# A minibinder against a Hyphomicrobium NUDIX hydrolase

The target was a NUDIX hydrolase from Hyphomicrobium, possibly a single domain of it. Its binding site combined strands and loops, with hydrophobic and aromatic side chains beside several positive charges.

Target sequence: MEPLKQYGVLPFVEGPAGKLVLLVSSRGTGRWVIPKGWPKSHLSGRELAAREGFEEAGIGGKVAAEPIGTFDYTKRLHFLAWARCRVEVYLMEVTHQFAQWPEQGTRRQTWIGPEQAADMVKERGLAQILLGLGRKHAVSAPHAL

Starting minibinder, 63 residues: MLNRKYSDAEIKSGVRDGRKDLLEAKPGSEDYEDAKVLIRLLYKRYPDNEDVKEVYEVYKAKQ

The binder's N-terminal loop and first helix lay against the target segment from His78 to Trp82. Its second helix met target Leu4, Trp38 and Leu77 and offered acidic side chains to Arg27, Lys40, Lys75 and Arg107. All structures and outcomes here were computed from predicted interfaces, not measured.

## The two helices and the adjoining loop

In trial 1, G14H+E33K ranked worse than the starting design, which remained the incumbent, or best design so far. Binder Gly14 had grazed target His78, and binder Glu33 had formed a salt bridge with target Lys40. The mutant could not be placed reliably on the target. Repulsion between the two lysines was a plausible cause, but the histidine may also have contributed.

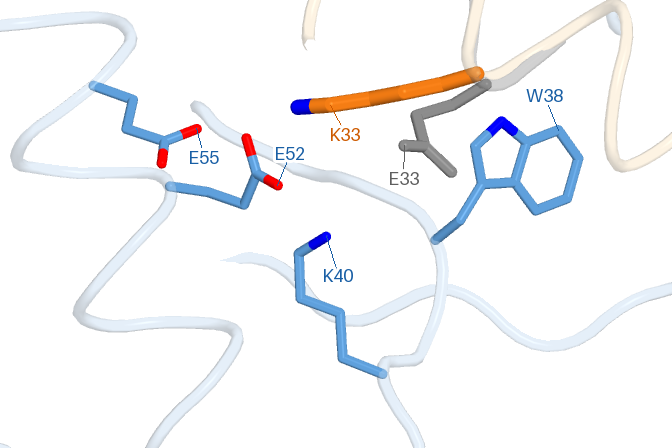
E33K near target Trp38, Lys40, Glu52 and Glu55, with the old side chain gray, the new one orange and target residues blue. These views use one predicted model apiece and draw its polar contacts as dashes; the text follows the consensus of the predictions, so the two can differ.

Y6W+S13Q left predicted binding about the same in trial 2 and was not kept. In the binder's loop, Tyr6 had hydrogen-bonded to the backbone of target Leu80, whereas tryptophan rested against Leu80 and Ala81. Binder Ser13 had bonded to target His78 and packed against Phe79, but glutamine only brushed them. New packing may have offset the lost hydrogen bonds.

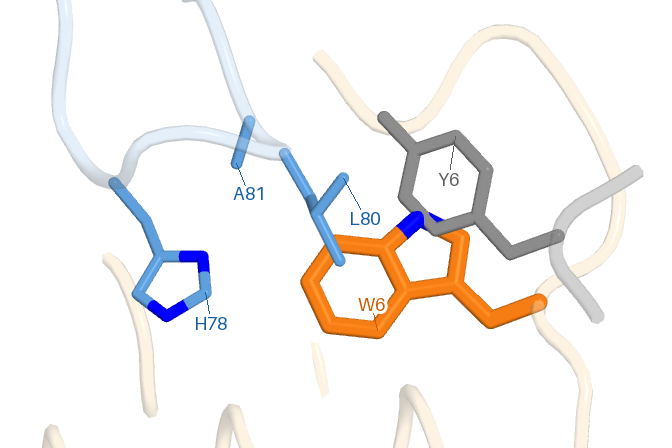
Y6W beside target His78, Leu80 and Ala81.

Trial 3, L41M, ranked level with the incumbent and was set aside. This second-helix side chain moved from target Leu4 to Ala83, apparently exchanging one hydrophobic contact for a comparable one.

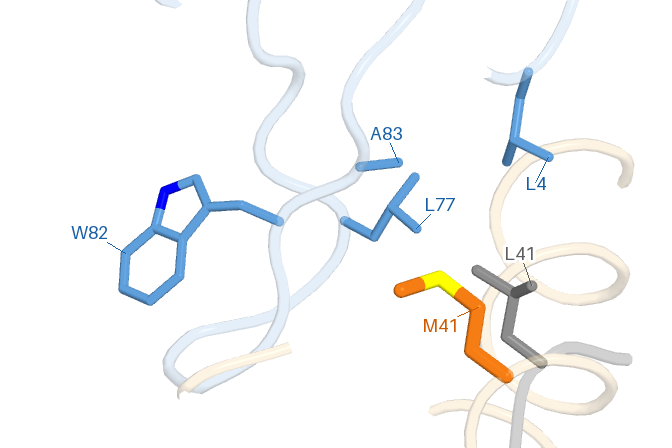
L41M among target Leu4, Leu77, Trp82 and Ala83.

With D31E in trial 4, the design was predicted to bind about as well, and the incumbent stayed. Aspartate and glutamate both formed a salt bridge from the second helix to target Arg27, suggesting that the flexible arginine could accommodate either length.

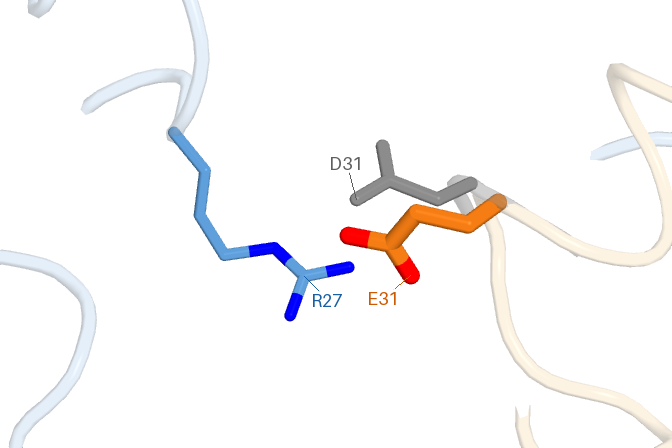
D31E next to target Arg27.

D34L, in trial 5, was predicted to impair binding. From the second helix, binder Asp34 had hydrogen-bonded to target Trp38, paired with Lys75 and packed against Leu77. The leucine variant had no dependable modelled arrangement. Leucine resembles aspartate in shape but can neither accept a hydrogen bond with its side chain nor balance a charge, which probably explained the loss.

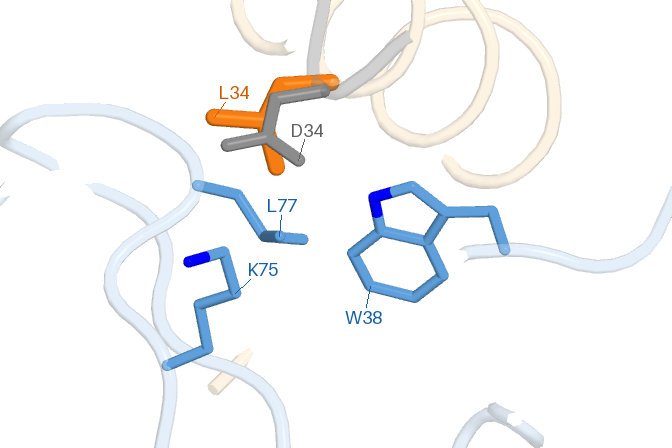
D34L with target Trp38, Lys75 and Leu77.

## The His78 region and the binder's periphery

In trial 6, S13Q+V15A was predicted to improve binding and became the incumbent. Binder Gln13 only skimmed target His78 and Phe79, giving up serine's hydrogen bond, and neither valine nor alanine at position 15 made steady target contact. Elsewhere, binder Leu2 settled against target Leu80 and Ala81, and binder Glu10 shifted from Leu80 to Phe79, while the binder's Tyr6 hydrogen bond and Glu33 salt bridge disappeared. Contacts at the mutated positions did not explain the gain, and neither mutation was tested alone.

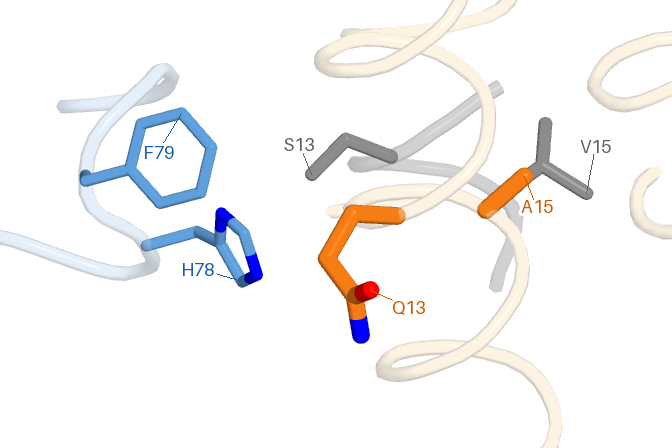
S13Q+V15A with target His78 and Phe79.

K62L ranked about the same in trial 7 and was not adopted. Neither residue at this third-helix position engaged the target steadily, although the bridge from binder Glu33 to target Lys40 reappeared.

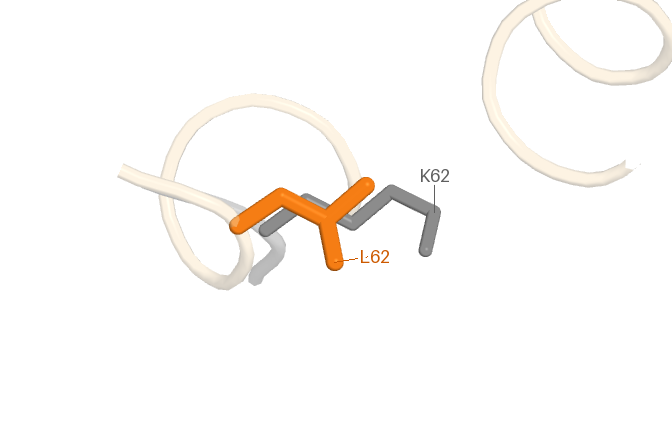
K62L, with no target residue close enough to be drawn.

Trial 8 introduced D17P, and the design was predicted to bind far worse. Binder Asp17 had both hydrogen-bonded to target His78 and lain against it, whereas the proline variant gave no trustworthy placement. Proline lacks a carboxylate and the backbone NH that a helix uses, so it may have removed an anchor and distorted the first helix at once.

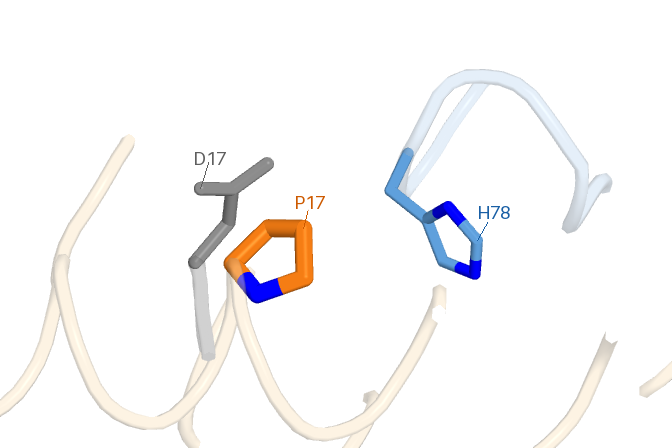
D17P beside target His78.

In trial 9, L41F made no appreciable difference to the ranking, so the incumbent stood. Binder Leu41 was by then only loosely touching target Leu77, Trp82 and Ala83. Phenylalanine packed against Ala81 and Trp82, but binder Leu2 lost its hold on target Leu80 and Ala81, perhaps cancelling the benefit.

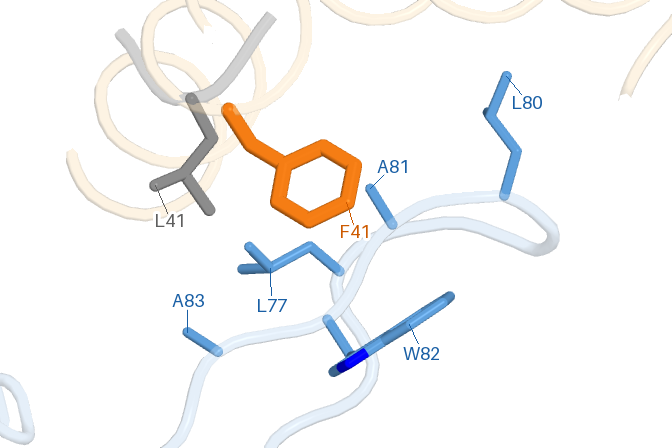
L41F among target Leu77, Leu80, Ala81, Trp82 and Ala83.

D31V+L38Y ranked worse in trial 10. Binder Tyr38 kept leucine's contact with target His78 and added Ala81, but binder Val31 found no steady partner. Target Arg27 lost its salt bridges to both Asp31 and Glu30 of the binder. The binder also regained its Tyr6 hydrogen bond while shedding some packing by Leu2 and Glu10. Lost charge pairing may have been the cost, though the tyrosine's effect could not be separated from it.

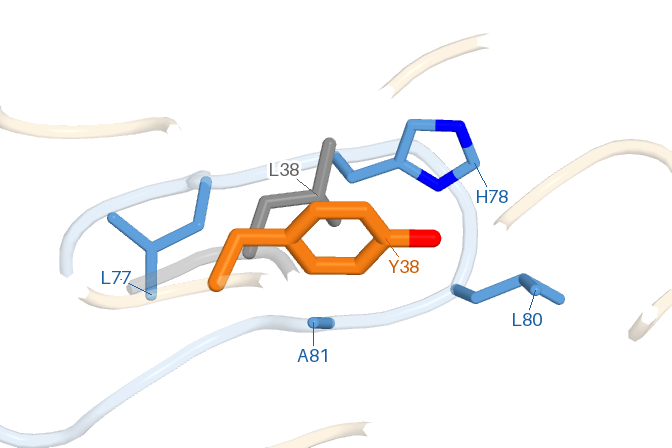
L38Y near target Leu77, His78, Leu80 and Ala81.

Trial 11, G14L, was predicted to bind better and became the incumbent. Where glycine had scarcely reached target His78 and Leu80, leucine packed against both. Binder Tyr6 recovered its hydrogen bond to the Leu80 backbone, binder Glu10 returned from Phe79 to Leu80, and binder Gln13 settled on Phe79. Contacts from binder Leu2 to target Leu80 and from binder Glu33 to target Trp38 were lost. This lone mutation probably helped by filling space between the first helix and the target with a nonpolar side chain.

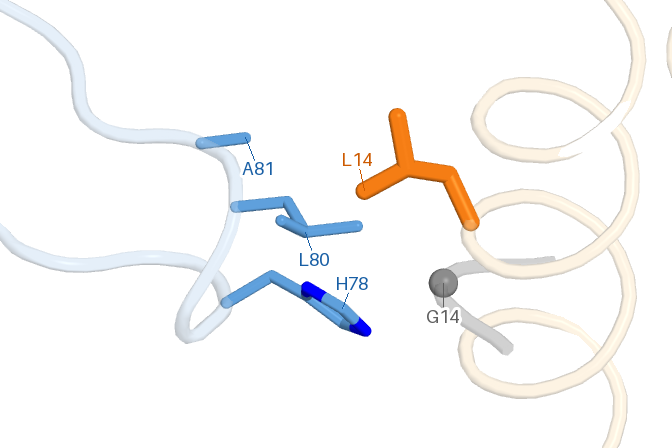
G14L with target His78, Leu80 and Ala81.

## The N-terminal loop and the helical faces

M1V+N3D left predicted binding essentially unchanged in trial 12 and was not carried forward. The binder's Met1 had touched the target's Met1 and Leu4, and valine kept only the former. Binder Asp3 also lay against target Met1, where asparagine had made no lasting contact. A small loss and a small gain may have balanced.

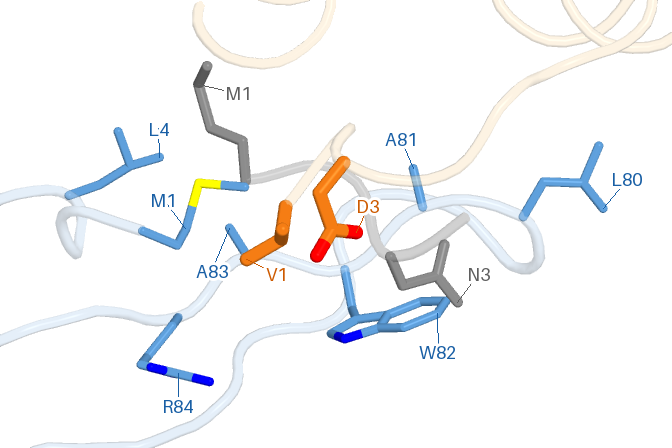
M1V+N3D near target Met1, Leu4 and the stretch from Leu80 to Arg84.

In trial 13, E10K+L41F was predicted to impair binding. Binder Lys10 packed against target Leu80 as glutamate had, while position 41 moved from target Leu4 to Met1. The binder's Met1 gained contact with target Trp82, and its Leu2 gained packing on Leu77 and a backbone hydrogen bond to Trp82. These additions did not explain the decline. Since L41F had been neutral on an earlier incumbent, the charge reversal near a positively charged site was the likelier cause.

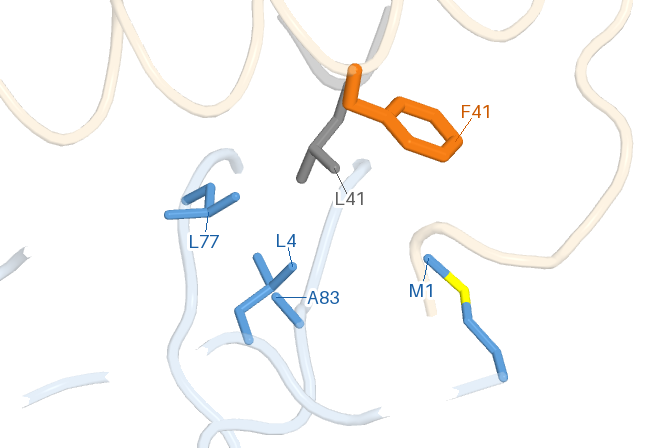
L41F with target Met1, Leu4, Leu77 and Ala83.

D34L+L38Q ranked far worse in trial 14. Binder Leu34 rested on target Trp38 but lacked aspartate's hydrogen bond to it, its bridge to Lys75 and its packing on Leu77. Binder Glu30 also lost its bridge to target Arg107. Binder Gln38 packed against target His78, which leucine had only brushed. Together with trial 5, this suggested that hydrophobic contact could not replace the polar interactions of Asp34.

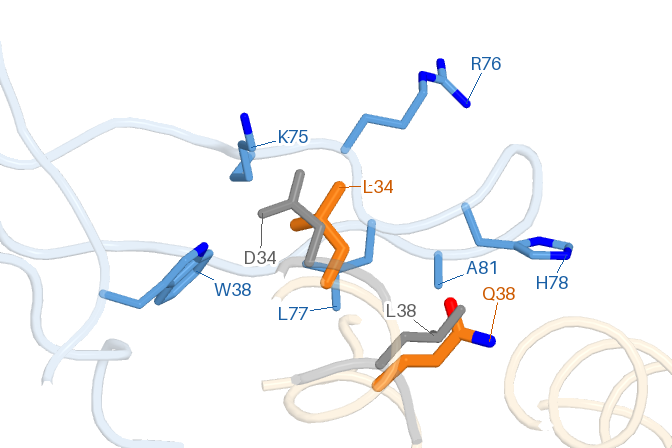
D34L+L38Q with target Trp38, Lys75, Arg76, Leu77, His78 and Ala81.

With M1F+E10F in trial 15, the design was predicted to bind far worse. Binder Phe1 only grazed target Met1 and Trp82, where methionine had packed against Met1 and Leu4. Binder Phe10 kept glutamate's contact with target Leu80, but the binder's Tyr6 and Leu14 no longer packed there, and its Gln13 lost its packing on Phe79. One or both bulky rings may have disturbed the fit around this target loop.

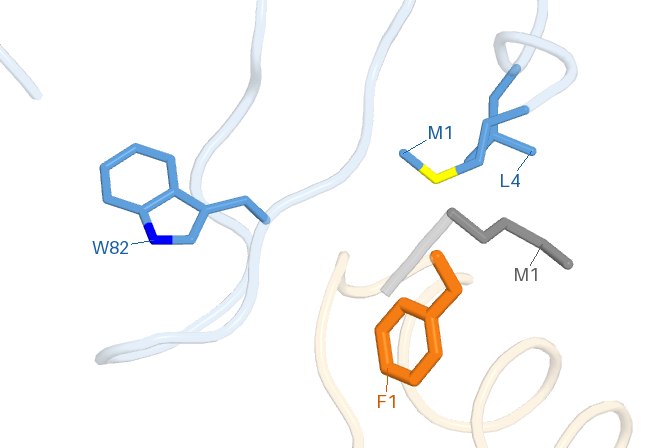
M1F beside target Met1, Leu4 and Trp82.

Trial 16, D17S+E33D, ranked worse than the incumbent. Binder Asp33 preserved the salt bridge to target Lys40. Binder Ser17, however, hardly reached target His78, losing aspartate's hydrogen bond and packing, and binder Leu14 slipped off target Leu80. The contacts pointed to position 17, in keeping with the proline result, although the pair did not isolate it.

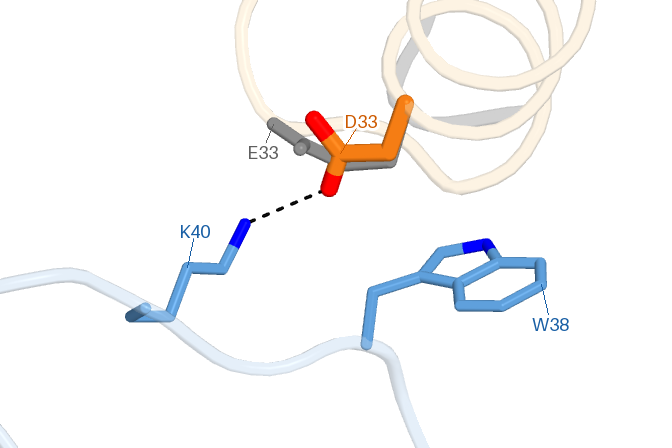
E33D near target Trp38 and Lys40.

In trial 17, N3D+L41F was predicted to improve binding and became the incumbent. Binder Asp3 gained a contact with target Met1 that asparagine had lacked, and binder Phe41 packed against the same methionine in place of leucine's contact with Leu4. The binder's own Met1 gained packing on target Trp82, Ala83 and Arg84, although its Leu14 lost Leu80. Both mutations had appeared earlier without a gain, so they may have cooperated around the target's N-terminus. Neither was tested alone on this background.

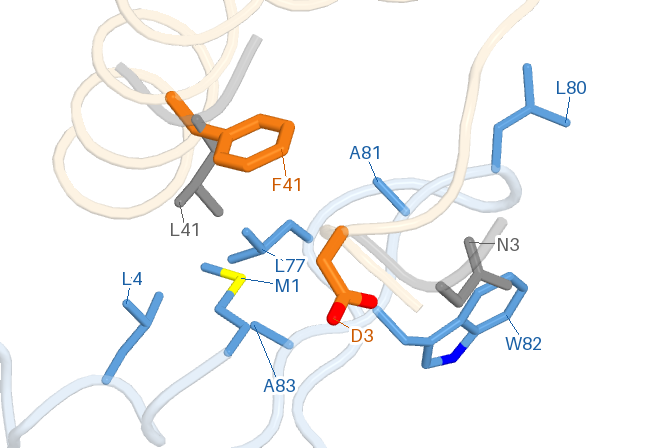
N3D+L41F with target Met1, Leu4, Leu77 and the stretch from Leu80 to Ala83.

## The interface as a whole

The best design carried N3D+S13Q+G14L+V15A+L41F. It ranked far better than the start, and its interface was predicted with confidence.

Final sequence: MLDRKYSDAEIKQLARDGRKDLLEAKPGSEDYEDAKVLIRFLYKRYPDNEDVKEVYEVYKAKQ

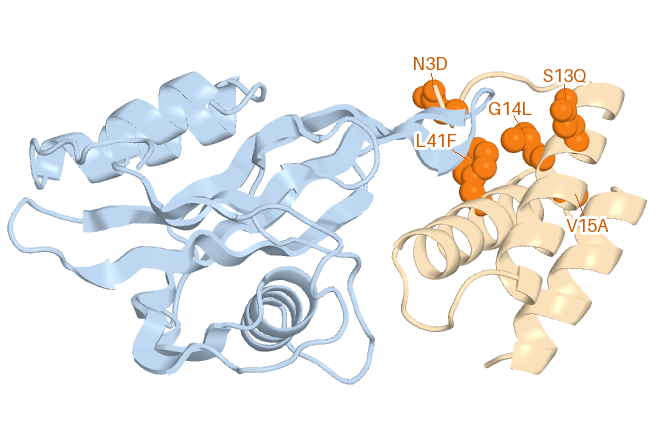
The final complex, with the target pale blue, the binder pale orange and side chains that differ from the start as orange spheres.

The predictions favored an acidic second helix facing the target's basic residues. Binder Asp34, joining target Trp38 and Lys75, had the clearest support. Binder Glu30 paired with Lys75 and Arg107, and Glu33 with Lys40, while either acid was tolerated at position 31. On the first helix, they favored Asp17 as a hydrogen-bond partner for target His78, with nonpolar Leu14 against the same residue and Gln13 and Glu10 covering target Phe79 and Leu80.

The favored binder loop ran along the target's strand, with Met1 and Leu2 supplying hydrophobic packing and Leu2, Arg4 and Tyr6 hydrogen-bonding to the target backbone. Binder position 41 accepted several hydrophobic residues, with phenylalanine coming out ahead only alongside Asp3. The predictions argued most directly against leucine at binder position 34 and proline at 17. On the weaker evidence of paired mutations, they also disfavored lysine at 10 or 33, loss of the acid at 17 or 31, and bulky aromatic rings at 1 and 10.